A tyrosine on one of the target's helices lay amid the binding site, with a largely nonpolar surface of methionines, leucines and alanines around it. The target was a Sel1 repeat protein from Rhabditida, possibly a single domain of it.

Target sequence: MNAEEVEKLQEERREYVKNIGIEYRYGCYEEKRADSCHLLAEYMEALEQNFKAAYTLFKQNCEERKYPKSCYKYGMYLLAGKECTPDLTKMIEPMEVACDANLKQGCRRVFPINLHLASYHY

Starting minibinder, 67 residues: QSPKTRLLLRVLRFLLRMARYFRNNGGFFSDDDDDDFFSDGGGDSASDMLQAIRSAAERVIKELASQ

The two are predicted to dock like this:
């Protein structure tokens, strides 16, 4: 493949990626879809390396919409202290939301499902 | 046990179970549909996630030892 053909493919790839970002922004901000907001945050994280914006959107999407994949990412940010103060206690609820939606067997046996129930039966 | 010690033990159990789950399954949603542009997330994230979990568990263990 010559240099001209490579440049054309690179431009097509850049345009494709740009259009995906536009689609996710529309779905998130105009249609207010939780799945689009999650994908927008992933776009911000992976393609823009804008970890602060991604964290903010994962957190918002988890807290306001309980979207499981966003709660997983928010929990991992809290675990690592990425763009936030690490908070291992605060990460538990988001990770439980993610686990409840995960259809893989055994997820519930791994995570302590009774953290809230312990306070209930006190 | 103090309420803080009880909480730290629960956090530690949670972290250790999470690490075991990720080692066995590659994380949540790893078998998800490939329709999304980001269905599996970024490249080396599984190893980085396990390292982050281990690091957090070590911090909790040190905090428990100081109790």
């Amino acid at each position: 493949m010559n240099a001209e053909e490579v440049e054309k493919l690179q431009e097509e790839r850049r345009e494709y990626v740009k259009n995906i970002g536009i689609e996710y922004r529309y779905g998130c901000y105009e249609e207010k879809r939780a799945d689009s907001c999650h994908l927008l945050a992933e776009y911000m994280e992976a393609l823009e390396q804008n970890f602060k914006a991604a964290y903010t959107l994962f957190k918002q999407n988890c807290e306001e919409r309980k979207y499981p994949k966003s709660c997983y990412k928010y929990g991992m940010y809290l675990l690592a202290g990425k763009e936030c103060t690490p908070d291992l206690t605060k990460m538990i609820e988001p990770m439980e939301v993610a686990c409840d939606a995960n259809l893989k067997q055994g997820c519930r046996r791994v995570f302590p499902i009774n953290l809230h129930l312990a306070s209930y039966h006190y | 046990q103090s309420p803080k010690t009880r909480l730290l033990l629960r956090v530690l159990r949670f972290l250790l179970r999470m690490a075991r789950y990720f080692r066995n399954n590659g994380g949540f949603f790893s078998d998800d549909d490939d329709d999304d542009f980001f269905s599996d997330g970024g490249g080396d994230s599984a190893s980085d996630m396990l390292q982050a979990i281990r690091s957090a568990a070590e911090r909790v263990i040190k905090e428990l030892a100081s109790q």

Every structure and every effect on binding described here was predicted by computation, and none was measured.

The tyrosine, Y72, met the binder's F22, F28 and F29. The binder approached the site mainly with helix 1, helix 3 and the loops between them, and this starting design served as the current lead until a variant improved on it.

Trial 1 combined F38H and R59H. The binder's loop residue F38 had rested against the target's Y24, E42, Y43, A46 and L47, while R59 in helix 3 had grazed the target's P86. This binder was predicted to bind more weakly than the current lead. No reliable bound structure emerged, so the cause could not be traced to either change, and both were dropped.

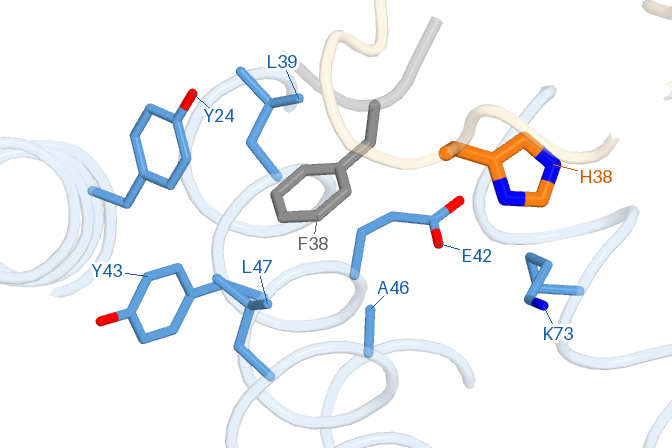
F38H is shown near the target's Y24, Y43 and L47, with the old side chain gray, the new one orange and target residues blue. Only one of the repeated predictions is pictured each time, with dashes for its possible hydrogen bonds; some don't hold up in repeat predictions, and the text doesn't count them.

Trial 2 paired F22V in helix 1 with M49E in helix 3. F22 had leaned on the target's Y72, and M49 on its M76. The predictions pointed to a probable gain in affinity. V22 only brushed Y72, but E49 lay against it and formed a hydrogen bond, and the binder's M18 now reached it too. Giving the tyrosine a polar partner may have helped, although neither change was tested alone. Both were carried forward.

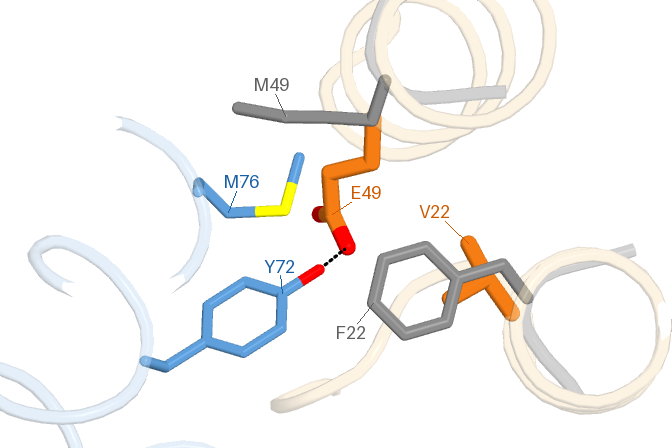
M49E and F22V are shown beside the target's Y72 and M76.

Trial 3 made the change M18S in helix 1, where methionine had contacted the target's Y72, L79, M95 and F111. The change lowered predicted affinity. The variant could not be placed on the target with confidence, but serine was plausibly too small and polar for such hydrophobic surroundings. M18 stayed.

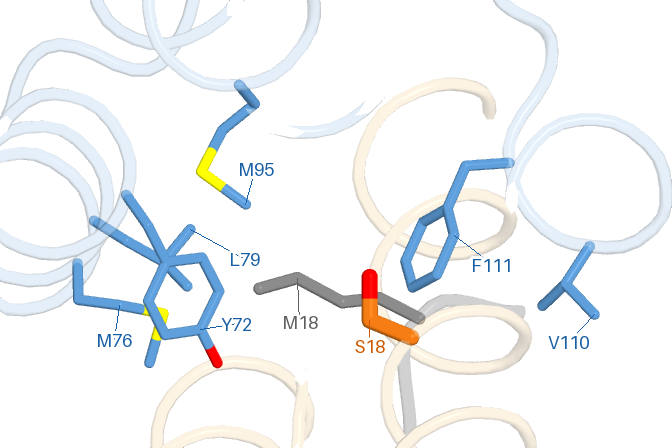
M18S is shown among the target's Y72, L79, M95 and F111.

Trial 4 tested F37I, at a loop position whose ring had covered the target's Y16, V17, I20 and L47. This binder was expected to bind about as strongly as the current lead. Isoleucine kept only the contact with I20, suggesting that the ring's wider reach added little. Like other changes that merely matched the current lead, it was not kept.

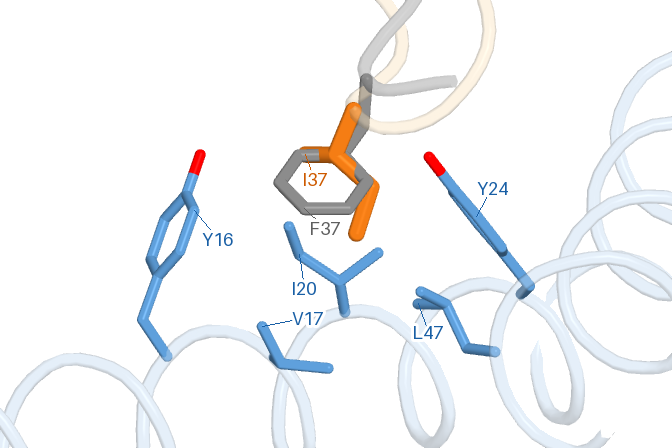
F37I is shown with the target's Y16, V17, I20 and L47.

Trial 5 introduced E49I and A56S in helix 3. E49 had hydrogen-bonded to the target's Y72, and A56 had sat against its L79. The computed result was a probable loss in affinity, with no dependable structure to inspect. An isoleucine side chain cannot form a hydrogen bond, and serine brings a hydroxyl to a nonpolar contact, so either could have been responsible. Neither was retained.

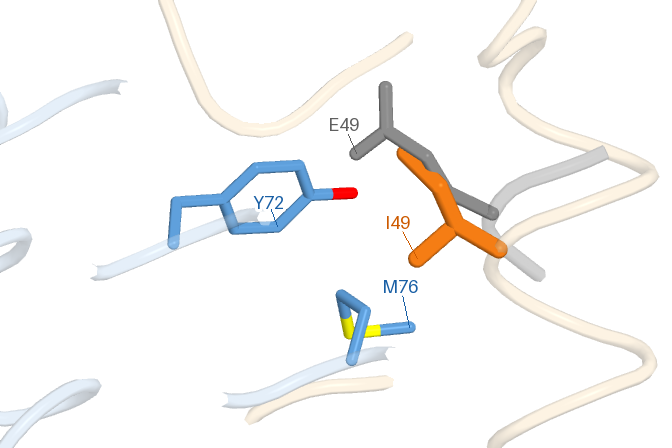
E49I is shown next to the target's Y72 and M76.

Trial 6 joined F28I to D34W. The loop residue F28 had nestled among the target's Y72, A98, C99, C107 and F111, with a backbone hydrogen bond to N102; the binder's D34, in helix 2, had no lasting contact. The pair reduced predicted affinity and was discarded. The binding geometry was left uncertain. A branched isoleucine may fit poorly where a flat ring had been, though the tryptophan could also have contributed.

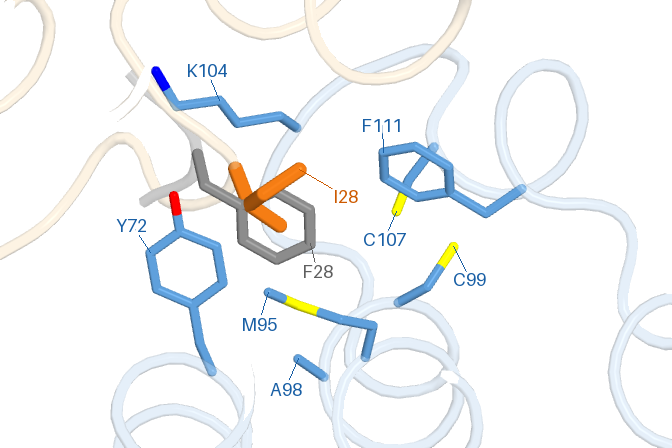
F28I is shown amid the target's Y72, A98, C99, C107 and F111.

Trial 7 examined A52G in helix 3, where alanine had only skimmed the target's M76 and L79. Modelled binding was about as strong as that of the current lead. Glycine still grazed M76, and contacts elsewhere were both gained and lost. The methyl group apparently contributed little, and A52 remained.

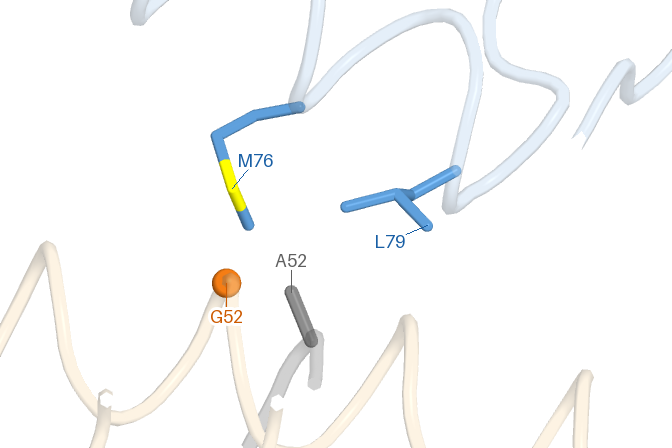
A52G is shown beside the target's M76 and L79.

Trial 8 made the loop changes F29E and F38E. F29 had lain against the target's P68, K69, Y72 and A98, and F38 against its E42, Y43 and L47. The predictions indicated a large loss in affinity, and no trustworthy complex was obtained. Exchanging rings for carboxylates, which are costly to bury, probably removed useful packing, but the share of each position was unknown. The pair was dropped.

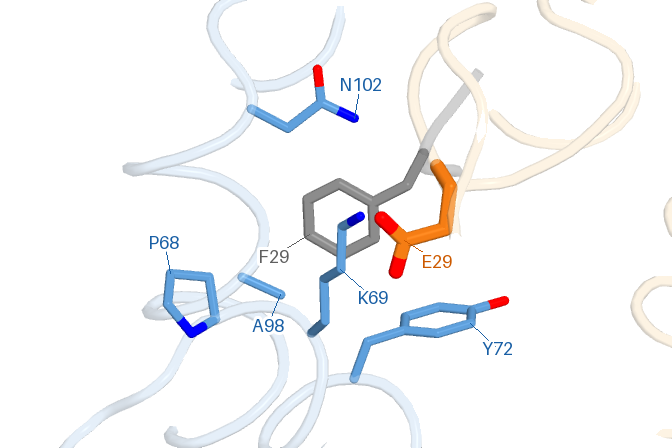
F29E is shown with the target's P68, K69, Y72 and A98.

Trial 9 reversed two charges with R17E and R59E. R17 in helix 1 had touched the target's V110, and R59 had hydrogen-bonded to the backbone of the target's L79. Together they left predicted affinity essentially unchanged. E17 still touched V110, while E59 had no steady partner. Neither positive charge seemed essential, although opposing effects could have cancelled. Both arginines stayed.

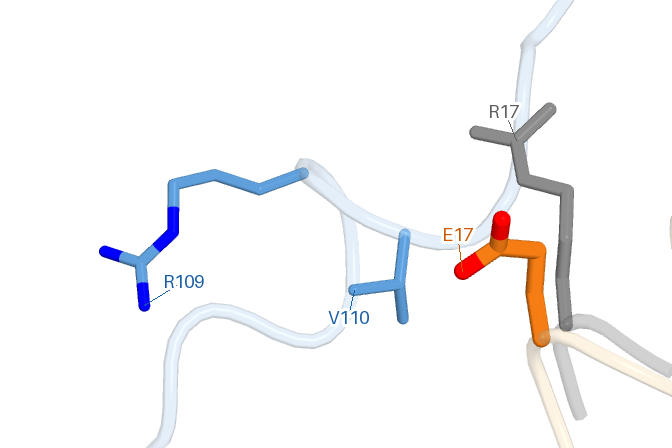
R17E is shown near the target's R109 and V110.

Trial 10 combined V11I in helix 1 with S39A in a loop. V11 had rested on the target's L88, and S39 had made no consistent contact. This binder was predicted to bind more strongly and became the current lead. I11 still met L88, and A39 found no partner. The larger branched side chain may have fitted the leucine more snugly, but the contacts alone did not explain the gain or assign it to either change.

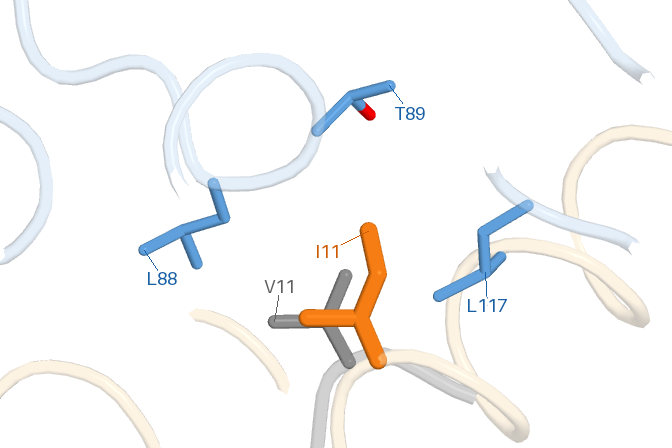
V11I is shown with the target's L88, T89 and L117.

Trial 11 tested F14L with F29Y. F14 in helix 1 had contacted the target's M91, M95, F111 and L115, and F29 its P68, K69, Y72 and A98. The calculation suggested no real difference in affinity. The binder shifted, bringing L14 against the target's I92 and M95, while Y29 kept most of the old ring's contacts and hydrogen-bonded to the backbone of P68. Gains and losses across the interface may have balanced, and the current lead stood.

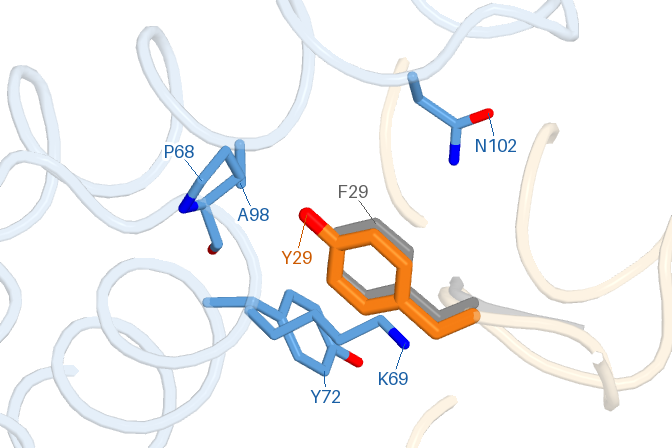
F29Y is shown beside the target's P68, K69 and Y72.

Trial 12 removed two negative charges through D36S and E49Q. The loop residue D36 had brushed the target's L39, while E49 had touched its M76 and hydrogen-bonded to its Y72. The changes kept predicted affinity about level and were not adopted. S36 settled against L39, and Q49 preserved the bond to Y72. Position 49 therefore seemed to depend more on hydrogen bonding than on charge.

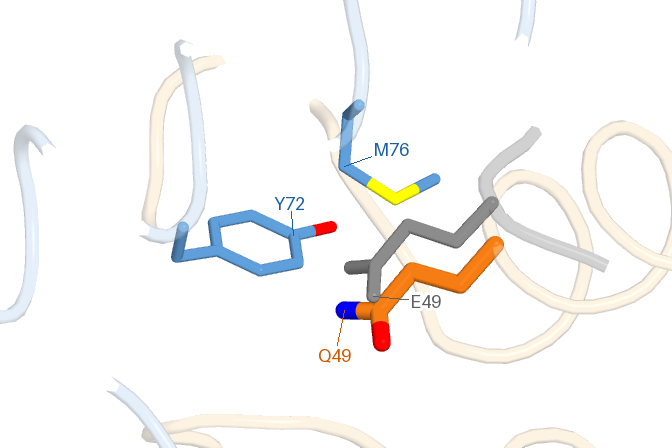
E49Q is shown with the target's Y72 and M76.

Trial 13 made R59H alone, replacing the arginine that had hydrogen-bonded to the backbone of the target's L79. This binder was expected to bind more weakly than the current lead. The shorter histidine made no stable contact. Yet the same bond had vanished in trial 9 without a net penalty, so its loss was at best a partial explanation. R59 was retained.

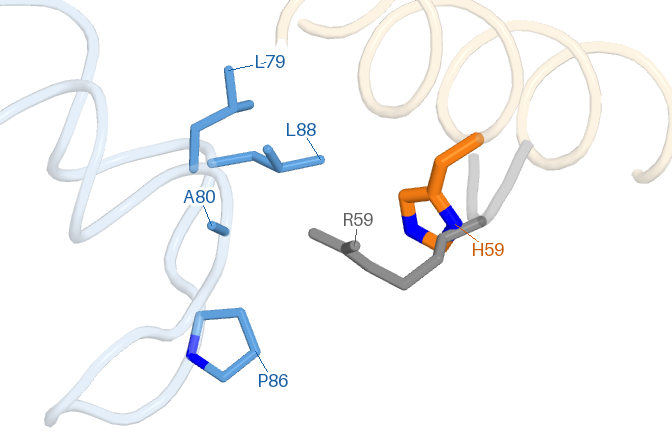
R59H is shown near the target's L79, A80, P86 and L88.

Trial 14 paired I11M with F38H. I11 had met the target's L88, and F38 its Y24, E42, Y43, A46 and L47. The computed outcome was a large loss in affinity, and the pair was rejected. M11 still reached L88, but H38 no longer held the target, and the neighbouring F37 lost the target's Y16 and V17. The more polar ring may have loosened this loop, although an effect of the methionine could not be excluded.

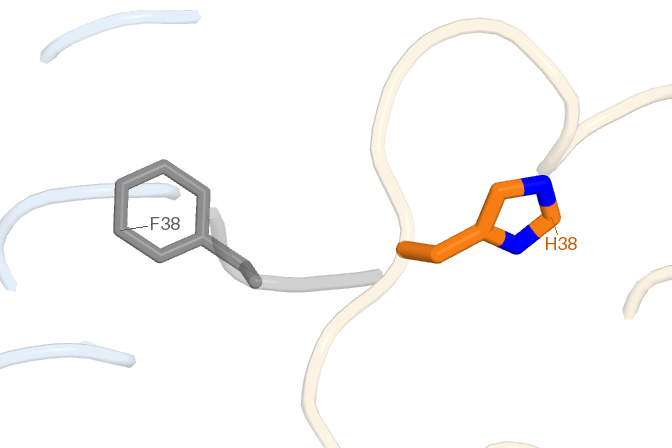
F38H is shown with the old binder laid onto the new pose, with no target residue close enough to be drawn.

Trial 15 placed A52M and A56E in helix 3. A52 had lightly touched the target's M76 and L79, and A56 had sat against its L79 and L88. These changes sharply lowered predicted affinity, and no convincing bound arrangement was found. Longer side chains may have crowded this face of the helix, or the glutamate may have been poorly tolerated beside the leucines. Both alanines stayed.

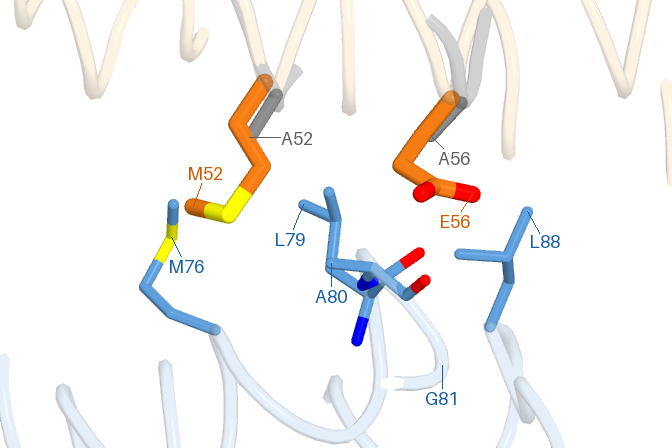
A56E and A52M are shown near the target's M76, L79 and L88, with the variant laid onto the earlier design's pose.

Trial 16 tested F28W, at the loop position surrounded by the target's Y72, A98, C99, C107 and F111. Modelled binding was weaker than that of the current lead. Tryptophan kept those neighbours but lost the backbone hydrogen bond to the target's N102, perhaps because its larger ring displaced the loop. Taken with trial 6, this suggested a pocket suited to the size and shape of phenylalanine, which was kept.

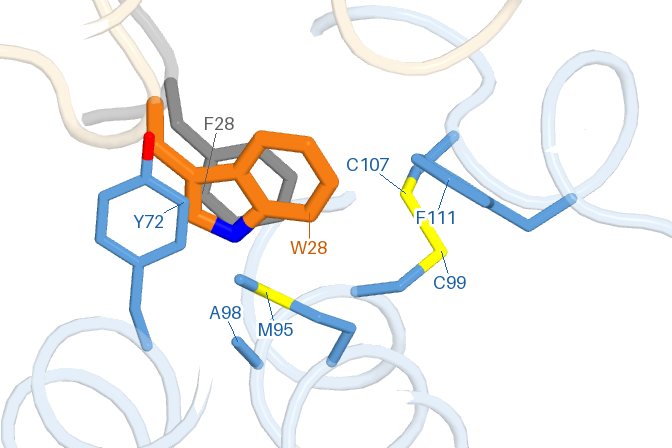
F28W is shown among the target's Y72, A98, C99, C107 and F111.

Trial 17 introduced R17F in helix 1, where arginine had lain against the target's V110. The predictions indicated a probable gain in affinity. F17 contacted the target's L103 as well as V110, and the binder shifted, bringing its I53 onto the target's M76 while giving up some helix 1 contacts. A ring probably suited this nonpolar patch better than arginine or glutamate had. The change was carried forward.

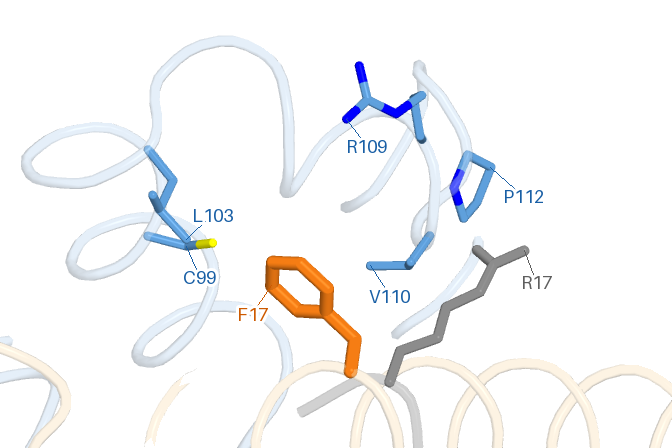
R17F is shown with the target's L103, R109 and V110.

Trial 18 made the change M18L in helix 1, where methionine had most recently touched the target's Y72 and M95. It raised predicted affinity and was kept. L18 touched only Y72, but the binder's F14 regained the target's M91, and F17 and F28 both reached the target's C107. Unlike serine, leucine preserved hydrophobic bulk, and its shape may have let neighbouring residues settle more favorably.

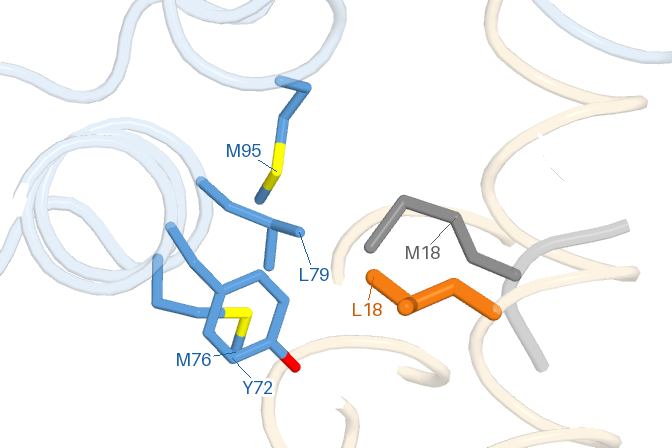
M18L is shown beside the target's Y72, M76, L79 and M95.

The best design overall thus carried V11I, R17F, M18L, F22V, S39A and M49E. It was predicted to bind far more strongly than the starting design, with a confidently modelled interface.

Final sequence: QSPKTRLLLRILRFLLFLARYVRNNGGFFSDDDDDDFFADGGGDSASDELQAIRSAAERVIKELASQ

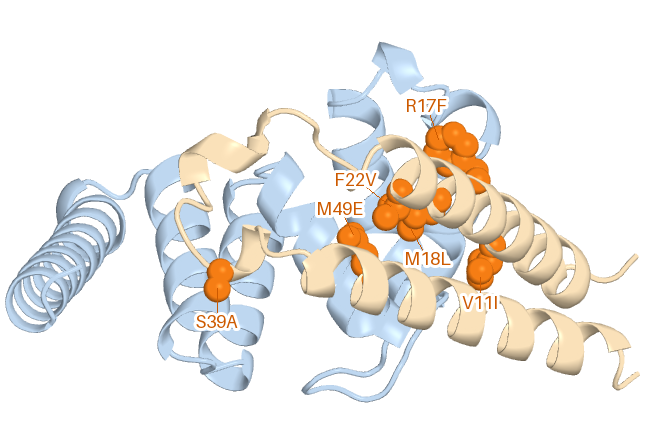
The whole final complex is shown with the target pale blue, the binder pale orange and the side chains that differ from the start as orange spheres.

Against this target, the predictions favored a mostly hydrophobic interface built around Y72. In the binder's loop, they preferred phenylalanine at 28 and an aromatic ring at 29, where tyrosine was tolerated in a paired change. Along helix 1, they favored isoleucine at 11 against the target's L88, phenylalanine at 17 against its V110 and leucine at 18 against its Y72, with the binder's F14 and L15 covering the surface around the target's M91. In helix 3, they favored a hydrogen-bonding glutamate or glutamine at 49, a small residue at 52, alanine at 56 and arginine over histidine at 59. Position 37 accepted a smaller hydrophobic side chain, whereas every variant that replaced F38 fared worse.

The predictions argued against serine at binder position 18, tryptophan or isoleucine at 28, charged or more polar replacements such as F29E and F38H, and bulk or charge at 52 and 56. The preferences at 17, 18, 28 and 59 had the support of single changes; most of the others rested on paired changes and were correspondingly less certain.